Client: A lysine on one of the target's loops meets two of my nanobody's binding loops at once. The target is a ricin B lectin domain-containing protein from Pseudomonadota.

Target sequence: MKNLTAVICLTLAVILGNVGHSHALQKRVVEIYLTNQLDDERGFCVDIKGHKTRAKIDRGLQAHTCYSYQGSISVDQGFDATELTKNKFFLPAFDVCMEAASSNGPTNLRLSPCRDEKLQGFEFQKAGTITPTRNRGLCLTVAGGNSRKGGGGSPVHLMRNLSLQPCGDSLSHLQRWATRDAN

Starting nanobody: QVQLQESGGGLVQAGGSLRLSCAASGNIDDIYAMGWYRQAPGKEREFVASIVYVIGPLYADSVKGRFTISRDNAKNTVYLQMNSLKPEDTAVYYCAVALSSRADDAKDYDYWGQGTQVTVSS

Predicted complex (target, then binder):
Amino acid sequence: MKNLTAVICLTLAVILGNVGHSHALQKRVVEIYLTNQLDDERGFCVDIKGHKTRAKIDRGLQAHTCYSYQGSISVDQGFDATELTKNKFFLPAFDVCMEAASSNGPTNLRLSPCRDEKLQGFEFQKAGTITPTRNRGLCLTVAGGNSRKGGGGSPVHLMRNLSLQPCGDSLSHLQRWATRDAN
Amino acid sequence: QVQLQESGGGLVQAGGSLRLSCAASGNIDDIYAMGWYRQAPGKEREFVASIVYVIGPLYADSVKGRFTISRDNAKNTVYLQMNSLKPEDTAVYYCAVALSSRADDAKDYDYWGQGTQVTVSS
Repeated sequence: MKNLTAVICLTLAVILGNVGHSHALQKRVVEIYLTNQLDDERGFCVDIKGHKTRAKIDRGLQAHTCYSYQGSISVDQGFDATELTKNKFFLPAFDVCMEAASSNGPTNLRLSPCRDEKLQGFEFQKAGTITPTRNRGLCLTVAGGNSRKGGGGSPVHLMRNLSLQPCGDSLSHLQRWATRDAN
Repeated sequence: QVQLQESGGGLVQAGGSLRLSCAASGNIDDIYAMGWYRQAPGKEREFVASIVYVIGPLYADSVKGRFTISRDNAKNTVYLQMNSLKPEDTAVYYCAVALSSRADDAKDYDYWGQGTQVTVSS
């Protein structure tokens, strides 16, 4: 399976006679997962609230059990890998960027059309923290405590609140992230 | 302070292969990304490929599928395997290192190698 996927990507790249139509072959998509699995072996990913293609961008983001365990990345958990190098957390399936609701505080996250907006800037630090460029004292944080059960899945999917909270050693198990491609 | 040592350039016929290496030494614990840029005579320096620590490999469209970047962490070395080489790949290839959490374009890279010539003949 992995070899077939690579061959398909190579074939599309080799046949680039029509450069103006290069959308699908260029976008490497990754999930952003918490390195601590917490209470589920699937682990938790940054996720648009709602369900896959029916995700509700006006409801914002959450931590949700990852879908890559099933062999592919769900569109509501898929981030453009290239845009991460530009400090943009872009979900191409929904054409939106992660945005801090405020530069102050602890604060919430929202989803907005991607633009040159400082509140849409986030640094993915080498240590695994994700920090707003406007306030590097805040870290992307999964809520502690018990997970909520979702409406489906086998086993049922779990969800937790996601927000920007002060960075801290005592919270490192809720504030350290990584990326991965589909299996 | 990071020192970069490039190797593996040379002359090759079209359709051939070369493998470039870039070894990093010095204060290497803060390296965020390592990558390759190239510059042909009379042209601006252009991105080829990079490995960004938290993201993995990234490629320019012009080399995707033909070039593979990889990293040996034990040796602090990145490799660029260049297959199916074309005359338009002829350039000086530069290794670069970024220490910041941004690795978008050339100005984000803090240290550069001396360059190694790759020449692809018809």

Consultant: That is target Lys126, contacted by binder Asp29, Ile31 and Tyr32 in CDR1 and Tyr53 and Val54 in CDR2. Numbering is sequential along each chain, with no antibody scheme. Nothing here is measured: structures and outcomes alike are computed predictions. Each round mutates the best binder so far, called the parent.

Client: For binding, is p.Gly56Ala with p.Ser101Asp an upgrade or a downgrade?

Consultant: A large predicted downgrade. In the parent, Gly56 in CDR2 grazes target Arg28, and Ser101 in CDR3 rests against target Glu123. The variant has no reliable placement. Aspartate may repel that glutamate, but the added methyl at 56 could also matter.

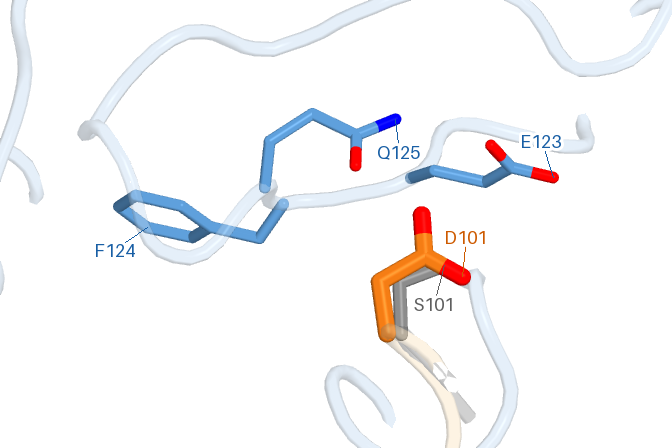
Binder p.Ser101Asp laid onto the parent's pose, with the old side chain gray, the new one orange, and target Glu123, Phe124 and Gln125 blue. The close-ups each come from a single predicted structure, whose polar contacts are dashed; the text follows the consensus of the predictions, so the two can differ.

Client: Would p.Val54Ile with p.Asp104Arg hurt how this binder sticks?

Consultant: Yes, it's predicted to hurt badly. Binder Val54 sits against target Phe124 and Lys126, its backbone hydrogen-bonding to Thr179, while Asp104 in CDR3 touches target Lys86. No dependable complex emerges. Arginine beside a lysine could be repulsive, though neither mutation is isolated.

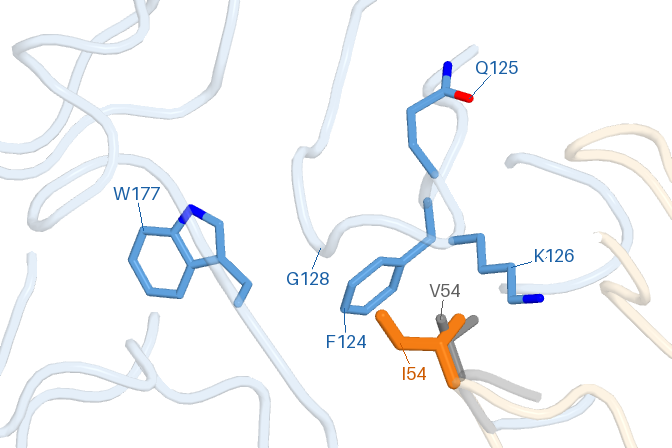
Binder p.Val54Ile beside target Phe124, Lys126 and Trp177.

Client: Evaluate p.Ile55Phe against the parent.

Consultant: It probably underperforms by a wide margin. Ile55 in CDR2 nestles against target helix residues Ala81, Leu84 and Thr85, and its backbone bonds to target Arg28. With phenylalanine, the binding mode is uncertain. Both side chains are hydrophobic, so I infer that shape matters here.

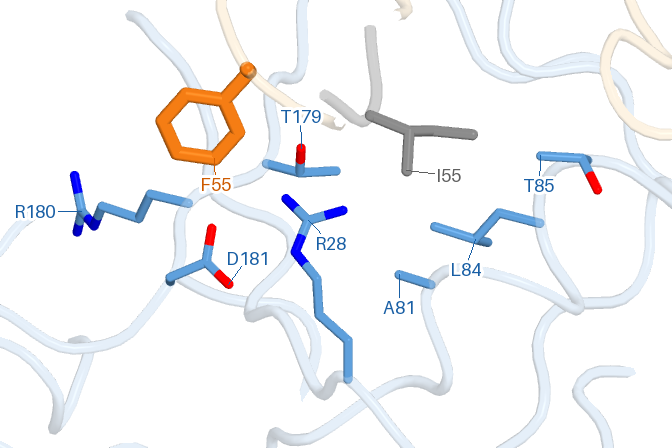
Binder p.Ile55Phe overlaid on the parent's pose, near target Arg28, Ala81, Leu84 and Thr85.

Client: I need a binder at least as good as the parent. Does p.Arg102Ile clear that bar?

Consultant: No, it's predicted to fall short. Arg102 in CDR3 lies against target Lys86 and hydrogen-bonds to its backbone. An isoleucine side chain cannot donate such a bond, a possible cause, although the variant's own contacts are unresolved.

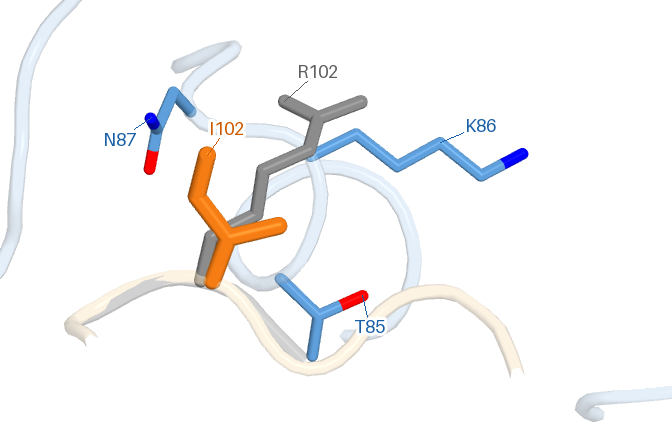
Binder p.Arg102Ile beside target Thr85, Lys86 and Asn87.

Client: Gain, loss or no change from p.Asp30Glu, p.Tyr32Ala and p.Ile55Trp?

Consultant: A large predicted loss. Binder Asp30 only brushes target Lys126, whereas Tyr32 leans on that lysine and bonds to the backbone of target Phe124. The variant finds no convincing fit. Alanine strips away the ring, and tryptophan may crowd the helix where Ile55 fits; either could be responsible.

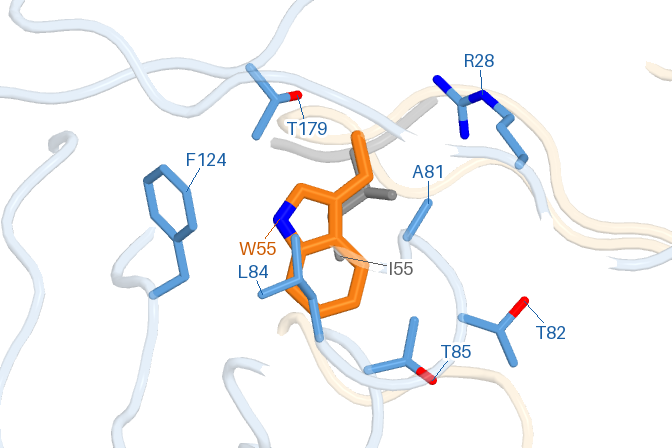
Binder p.Ile55Trp overlaid on the parent's pose, near target Ala81, Leu84, Thr85 and Phe124.

Client: Is combining p.Tyr53Asp, p.Ile55Lys and p.Arg102Thr an upgrade or a downgrade?

Consultant: A steep downgrade in the prediction. The parent's three residues contact the target at Lys126, the helix around Leu84, and Lys86, respectively. Where their replacements sit is unclear. Burying a charge at 55 may be costly, but three contact points change at once.

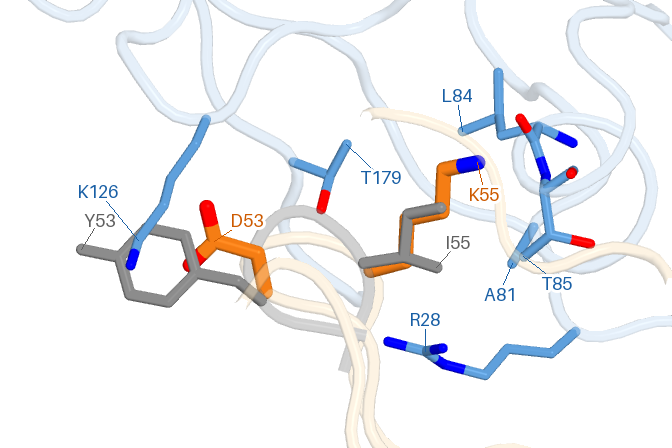
Binder p.Ile55Lys and p.Tyr53Asp overlaid on the parent's pose, near target Leu84, Thr85 and Lys126.

Client: Would p.Asp30Glu with p.Gly56Leu hurt binding?

Consultant: Yes, it's expected to hurt severely. Binder Asp30 and Gly56 only skim target Lys126 and Arg28, respectively, and the variant lacks a trustworthy pose, so contacts explain little. Both replacements of Gly56 accompany large losses, perhaps because the loop needs glycine's smallness or flexibility, but neither comes alone.

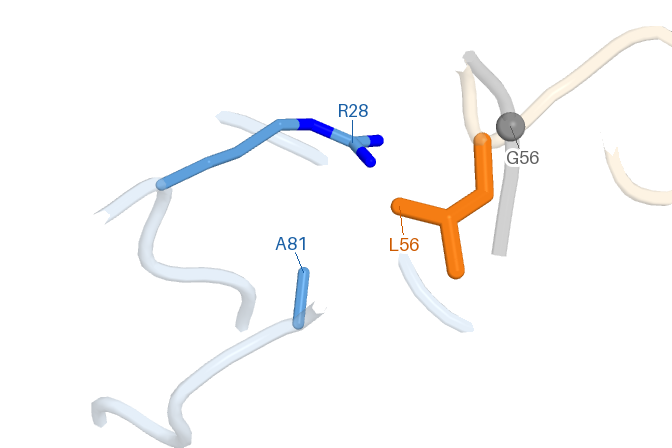
Binder p.Gly56Leu overlaid on the parent's pose, near target Arg28 and Ala81.

Client: How does p.Tyr32Val with p.Val54Asn compare with the parent?

Consultant: It probably underperforms. Binder Tyr32 and Val54 both engage target Phe124 and Lys126, and the variant cannot be placed with confidence. A shorter residue at 32 and a polar amide at 54 may cover the target's ring and lysine stem less well.

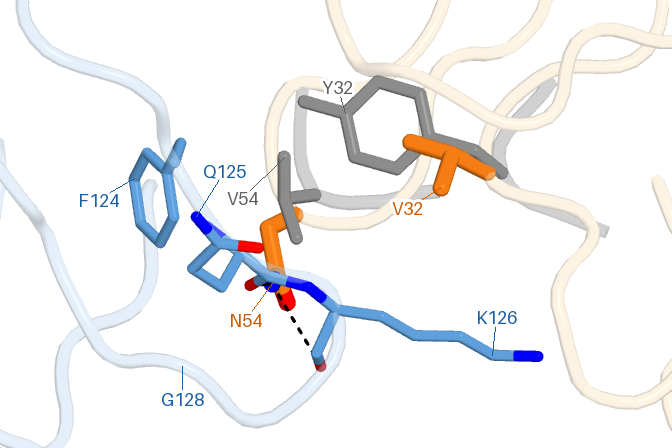
Binder p.Val54Asn and p.Tyr32Val beside target Phe124, Gln125 and Lys126.

Client: Is p.Ser101Met at least as good as the parent?

Consultant: No, it's predicted to fall far short. Binder Ser101 sits against Glu123 on a target strand; methionine leaves the docking unsettled. This round isolates the position, suggesting that a small polar side chain suits it better than a long nonpolar one.

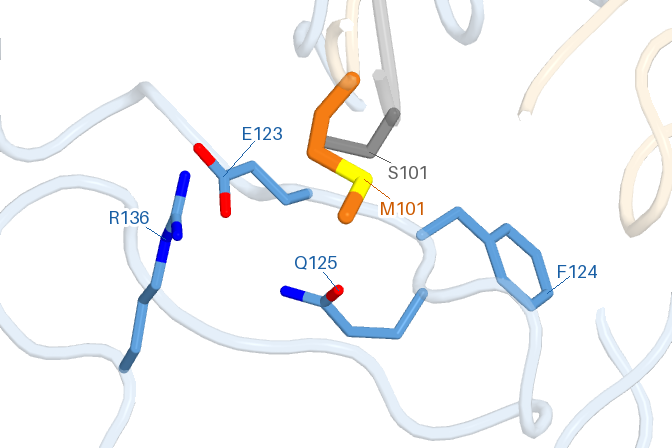
Binder p.Ser101Met beside target Glu123, Phe124 and Arg136.

Client: Gain, loss or no change from p.Leu58Asn?

Consultant: Essentially no predicted change. Leu58 in CDR2 hardly reaches target Arg28, Thr82 and Thr85, while asparagine hydrogen-bonds to Thr82. Bonds also appear from binder Ile55's backbone to target Thr179 and from binder Ser101 to target Glu123, but binder Tyr53 leaves Lys126. New hydrogen bonds may merely replace bonds to water. The starting design remains the parent.

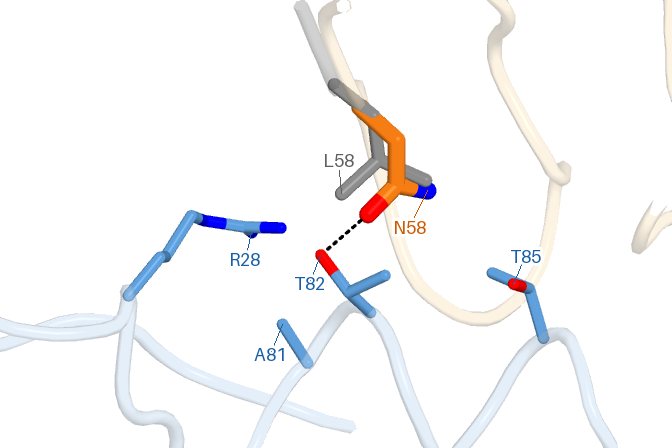
Binder p.Leu58Asn beside target Arg28, Thr82 and Thr85.

Client: For binding, is p.Asp104Gly an upgrade or a downgrade?

Consultant: A large predicted upgrade. Binder Asp104 rests against target Lys86; glycine instead makes a backbone-to-backbone hydrogen bond with target Thr85. Aspartate near lysine looks attractive, yet removing the side chain plausibly lets CDR3 approach the helix or bend more freely. This variant becomes the parent.

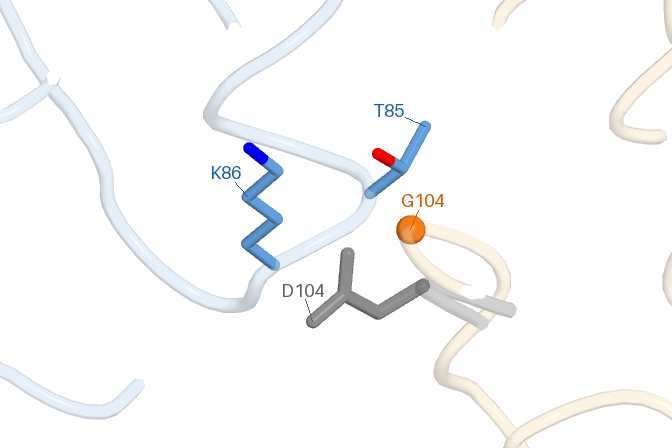
Binder p.Asp104Gly beside target Thr85 and Lys86.

Client: Would p.Tyr53Trp, p.Val54Thr and p.Arg102Lys together hurt how it sticks?

Consultant: Yes, they're predicted to hurt. Binder Trp53 still touches target Lys126, and Thr54 keeps valine's contacts. Binder Lys102 lies against target Lys86 and Asn87 but lacks arginine's bond to the Lys86 backbone. That loss, or a hydroxyl against target Phe124, may explain the decline.

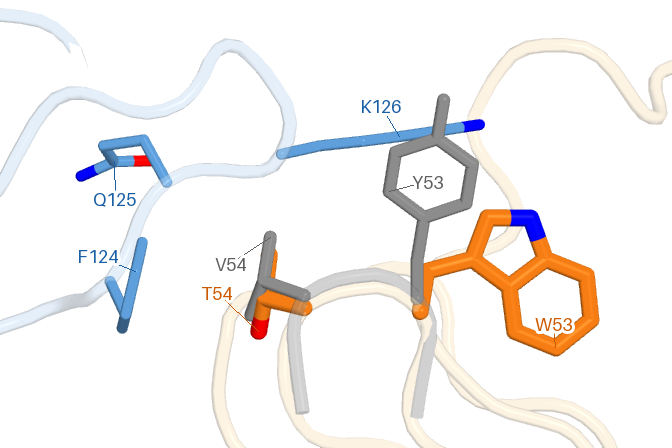
Binder p.Val54Thr and p.Tyr53Trp beside target Phe124, Gln125 and Lys126.

Client: Evaluate p.Val54Phe with p.Arg102Lys against the parent.

Consultant: It probably underperforms, and heavily. No credible arrangement replaces the parent's contacts with target Phe124, Lys126 and Lys86. Binder Lys102 still permits a defined pose in the previous round, so I suspect the bulky, nonpolar ring at 54, without proof.

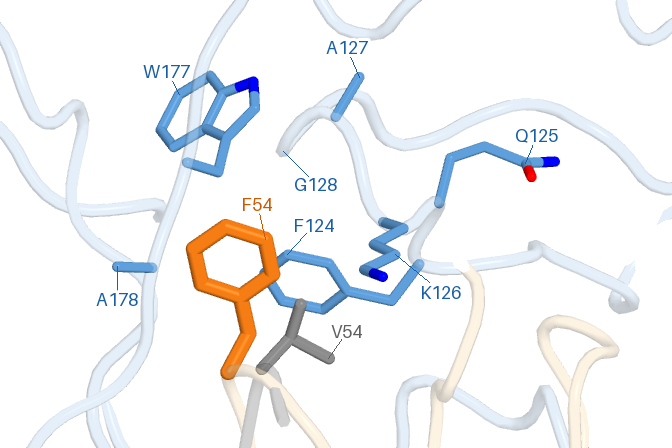
Binder p.Val54Phe beside target Phe124, Lys126, Gly128 and Trp177.

Client: Does p.Arg102Tyr clear the bar the parent sets?

Consultant: No, it falls short in the prediction. Tyrosine touches target Lys86 and Asn87 without arginine's bond to the target backbone. Binder Ser101 gains a bond to Asn87, while binder Ile55 loses contact with target Thr85. The ring seems an incomplete substitute for arginine's flexible, hydrogen-bonding side chain.

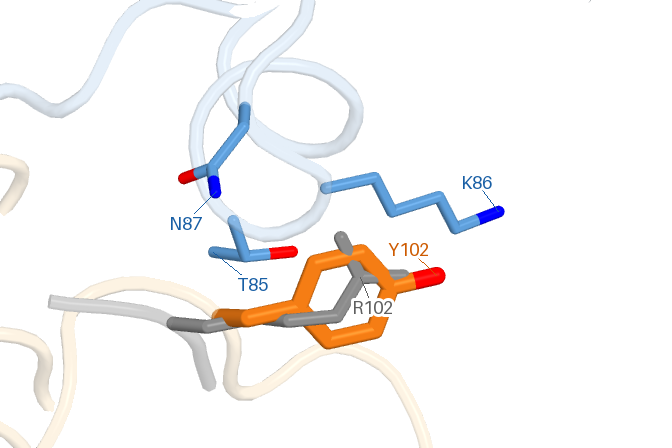
Binder p.Arg102Tyr beside target Thr85, Lys86 and Asn87.

Client: Gain, loss or no change from p.Val54Lys with p.Leu58Trp?

Consultant: A large computed loss. In this parent, Leu58 touches target Ala81, and Val54 lies against target Phe124 and Lys126. The variant has no well-defined pose. Lysine beside lysine could be repulsive, or tryptophan could crowd the helix.

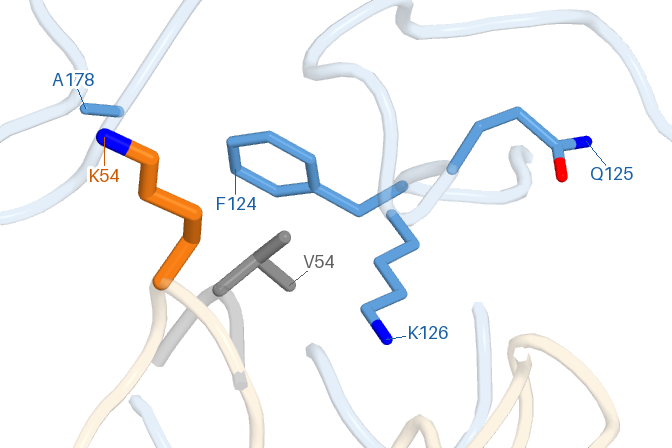
Binder p.Val54Lys overlaid on the parent's pose, near target Phe124, Gln125 and Lys126.

Client: Is p.Arg102Gly an upgrade or a downgrade?

Consultant: A major predicted downgrade. Arginine's contacts with target Lys86 give way to a bond from glycine's backbone to target Asn87. Binder Ser101 picks up target Glu123, but binder Val54 loses target Lys126. Unlike position 104, this CDR3 position appears to need its side chain.

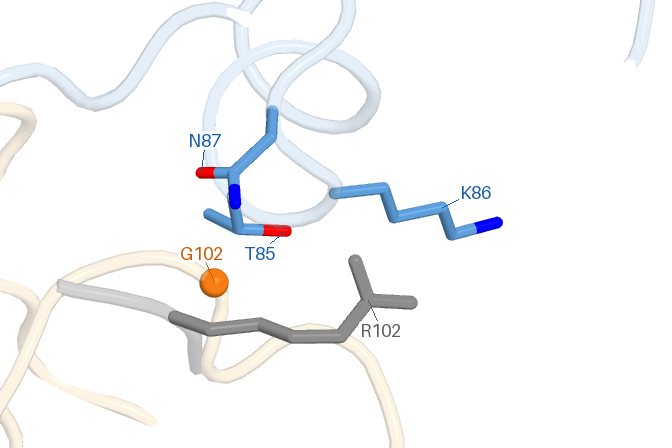
Binder p.Arg102Gly beside target Thr85, Lys86 and Asn87.

Client: Would p.Val54His with p.Ala103Thr hurt binding?

Consultant: No, it's actually predicted to help. Binder His54 keeps valine's contacts and adds hydrogen bonds to the backbone of target Gln125 and Lys126. Thr103 in CDR3 retains alanine's backbone bond with target Thr85. Binder Tyr32 gains packing against target Phe124, and binder Ser101 bonds to target Asn87. Meanwhile, target Ala81 loses binder Ile55 and Leu58, and target Thr85 loses Ile55.

Histidine's ring can both pack and hydrogen-bond, which may suit this spot, though its share of the gain isn't isolated. Both mutations join the parent.

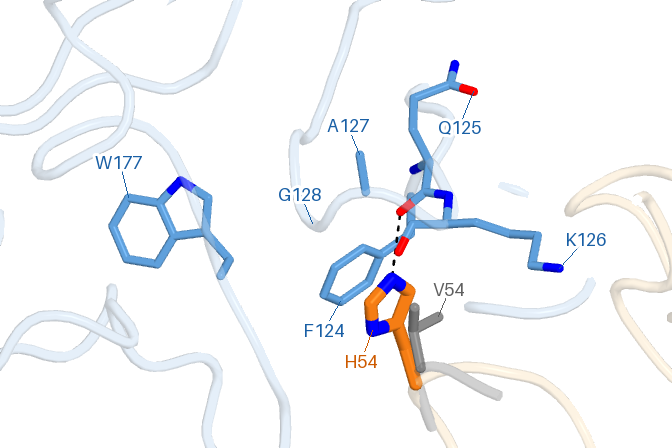
Binder p.Val54His beside target Phe124, Gln125, Lys126 and Gly128.

Client: Evaluate p.Tyr32Met, p.Tyr53Val and p.Pro57Thr against the parent.

Consultant: The trio probably outperforms it. Binder Met32 gives up tyrosine's hydrogen bond but lies along target Phe124, Gln125 and Lys126. Binder Val53 makes no lasting contact where tyrosine touches Lys126, and Thr57 in CDR2 keeps proline's backbone bond to target Arg28.

Binder His54 now also touches target Gly128, bonds to its backbone, and pairs backbone-to-backbone with target Thr179, while binder Ser101 loses its bond to target Asn87. Together, the mutations may let CDR2 settle more closely. All three are kept.

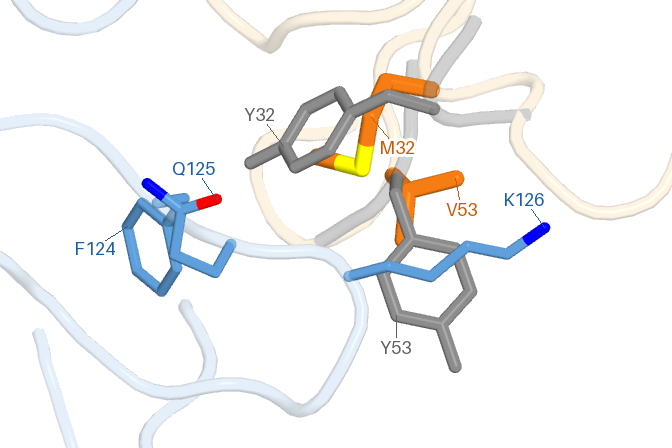
Binder p.Tyr32Met and p.Tyr53Val beside target Phe124, Gln125 and Lys126.

Client: Which design comes out best overall?

Consultant: The one carrying p.Tyr32Met, p.Tyr53Val, p.Val54His, p.Pro57Thr, p.Ala103Thr and p.Asp104Gly. It is predicted to be far better than the start, with a confidently modelled interface.

Final sequence: QVQLQESGGGLVQAGGSLRLSCAASGNIDDIMAMGWYRQAPGKEREFVASIVVHIGTLYADSVKGRFTISRDNAKNTVYLQMNSLKPEDTAVYYCAVALSSRTGDAKDYDYWGQGTQVTVSS

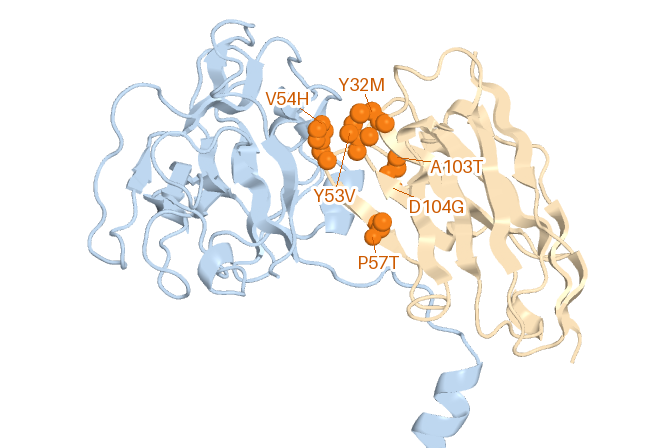
The whole final complex, with the target pale blue, the binder pale orange, and side chains that differ from the start as orange spheres.

Client: What does this target want from a binder?

Consultant: The predictions favor covering target Phe124 through Gly128 while hydrogen-bonding to the backbone there. Binder His54 does both, Met32 adds flexible nonpolar packing, and the backbones of binder Asp29 and Ile31 hold target Lys126. Binder position 53 need not be aromatic.

At the target helix, they favor branched, aliphatic binder Ile55 against Leu84 and Thr85, with the backbones of binder 55 and 57 bonding to target Arg28. In CDR3, glycine at 104 is the one isolated gain, its backbone joining that of Thr103 in bonding to target Thr85. They also favor small, polar Ser101, which ends up bonded to target Phe124's backbone while binder Ser100 bonds to target Glu123. Arginine is preferred at 102, although it finally just rests against target Asn87, so its earlier hydrogen bond may not be the whole reason.

The predictions argue against phenylalanine at binder 55, methionine at 101, and isoleucine, tyrosine or glycine at 102. Less certainly, because those mutations come in combinations, they discourage replacing Gly56, putting phenylalanine or lysine at 54 or tryptophan or lysine at 55, and placing like charges beside target Glu123 or Lys86.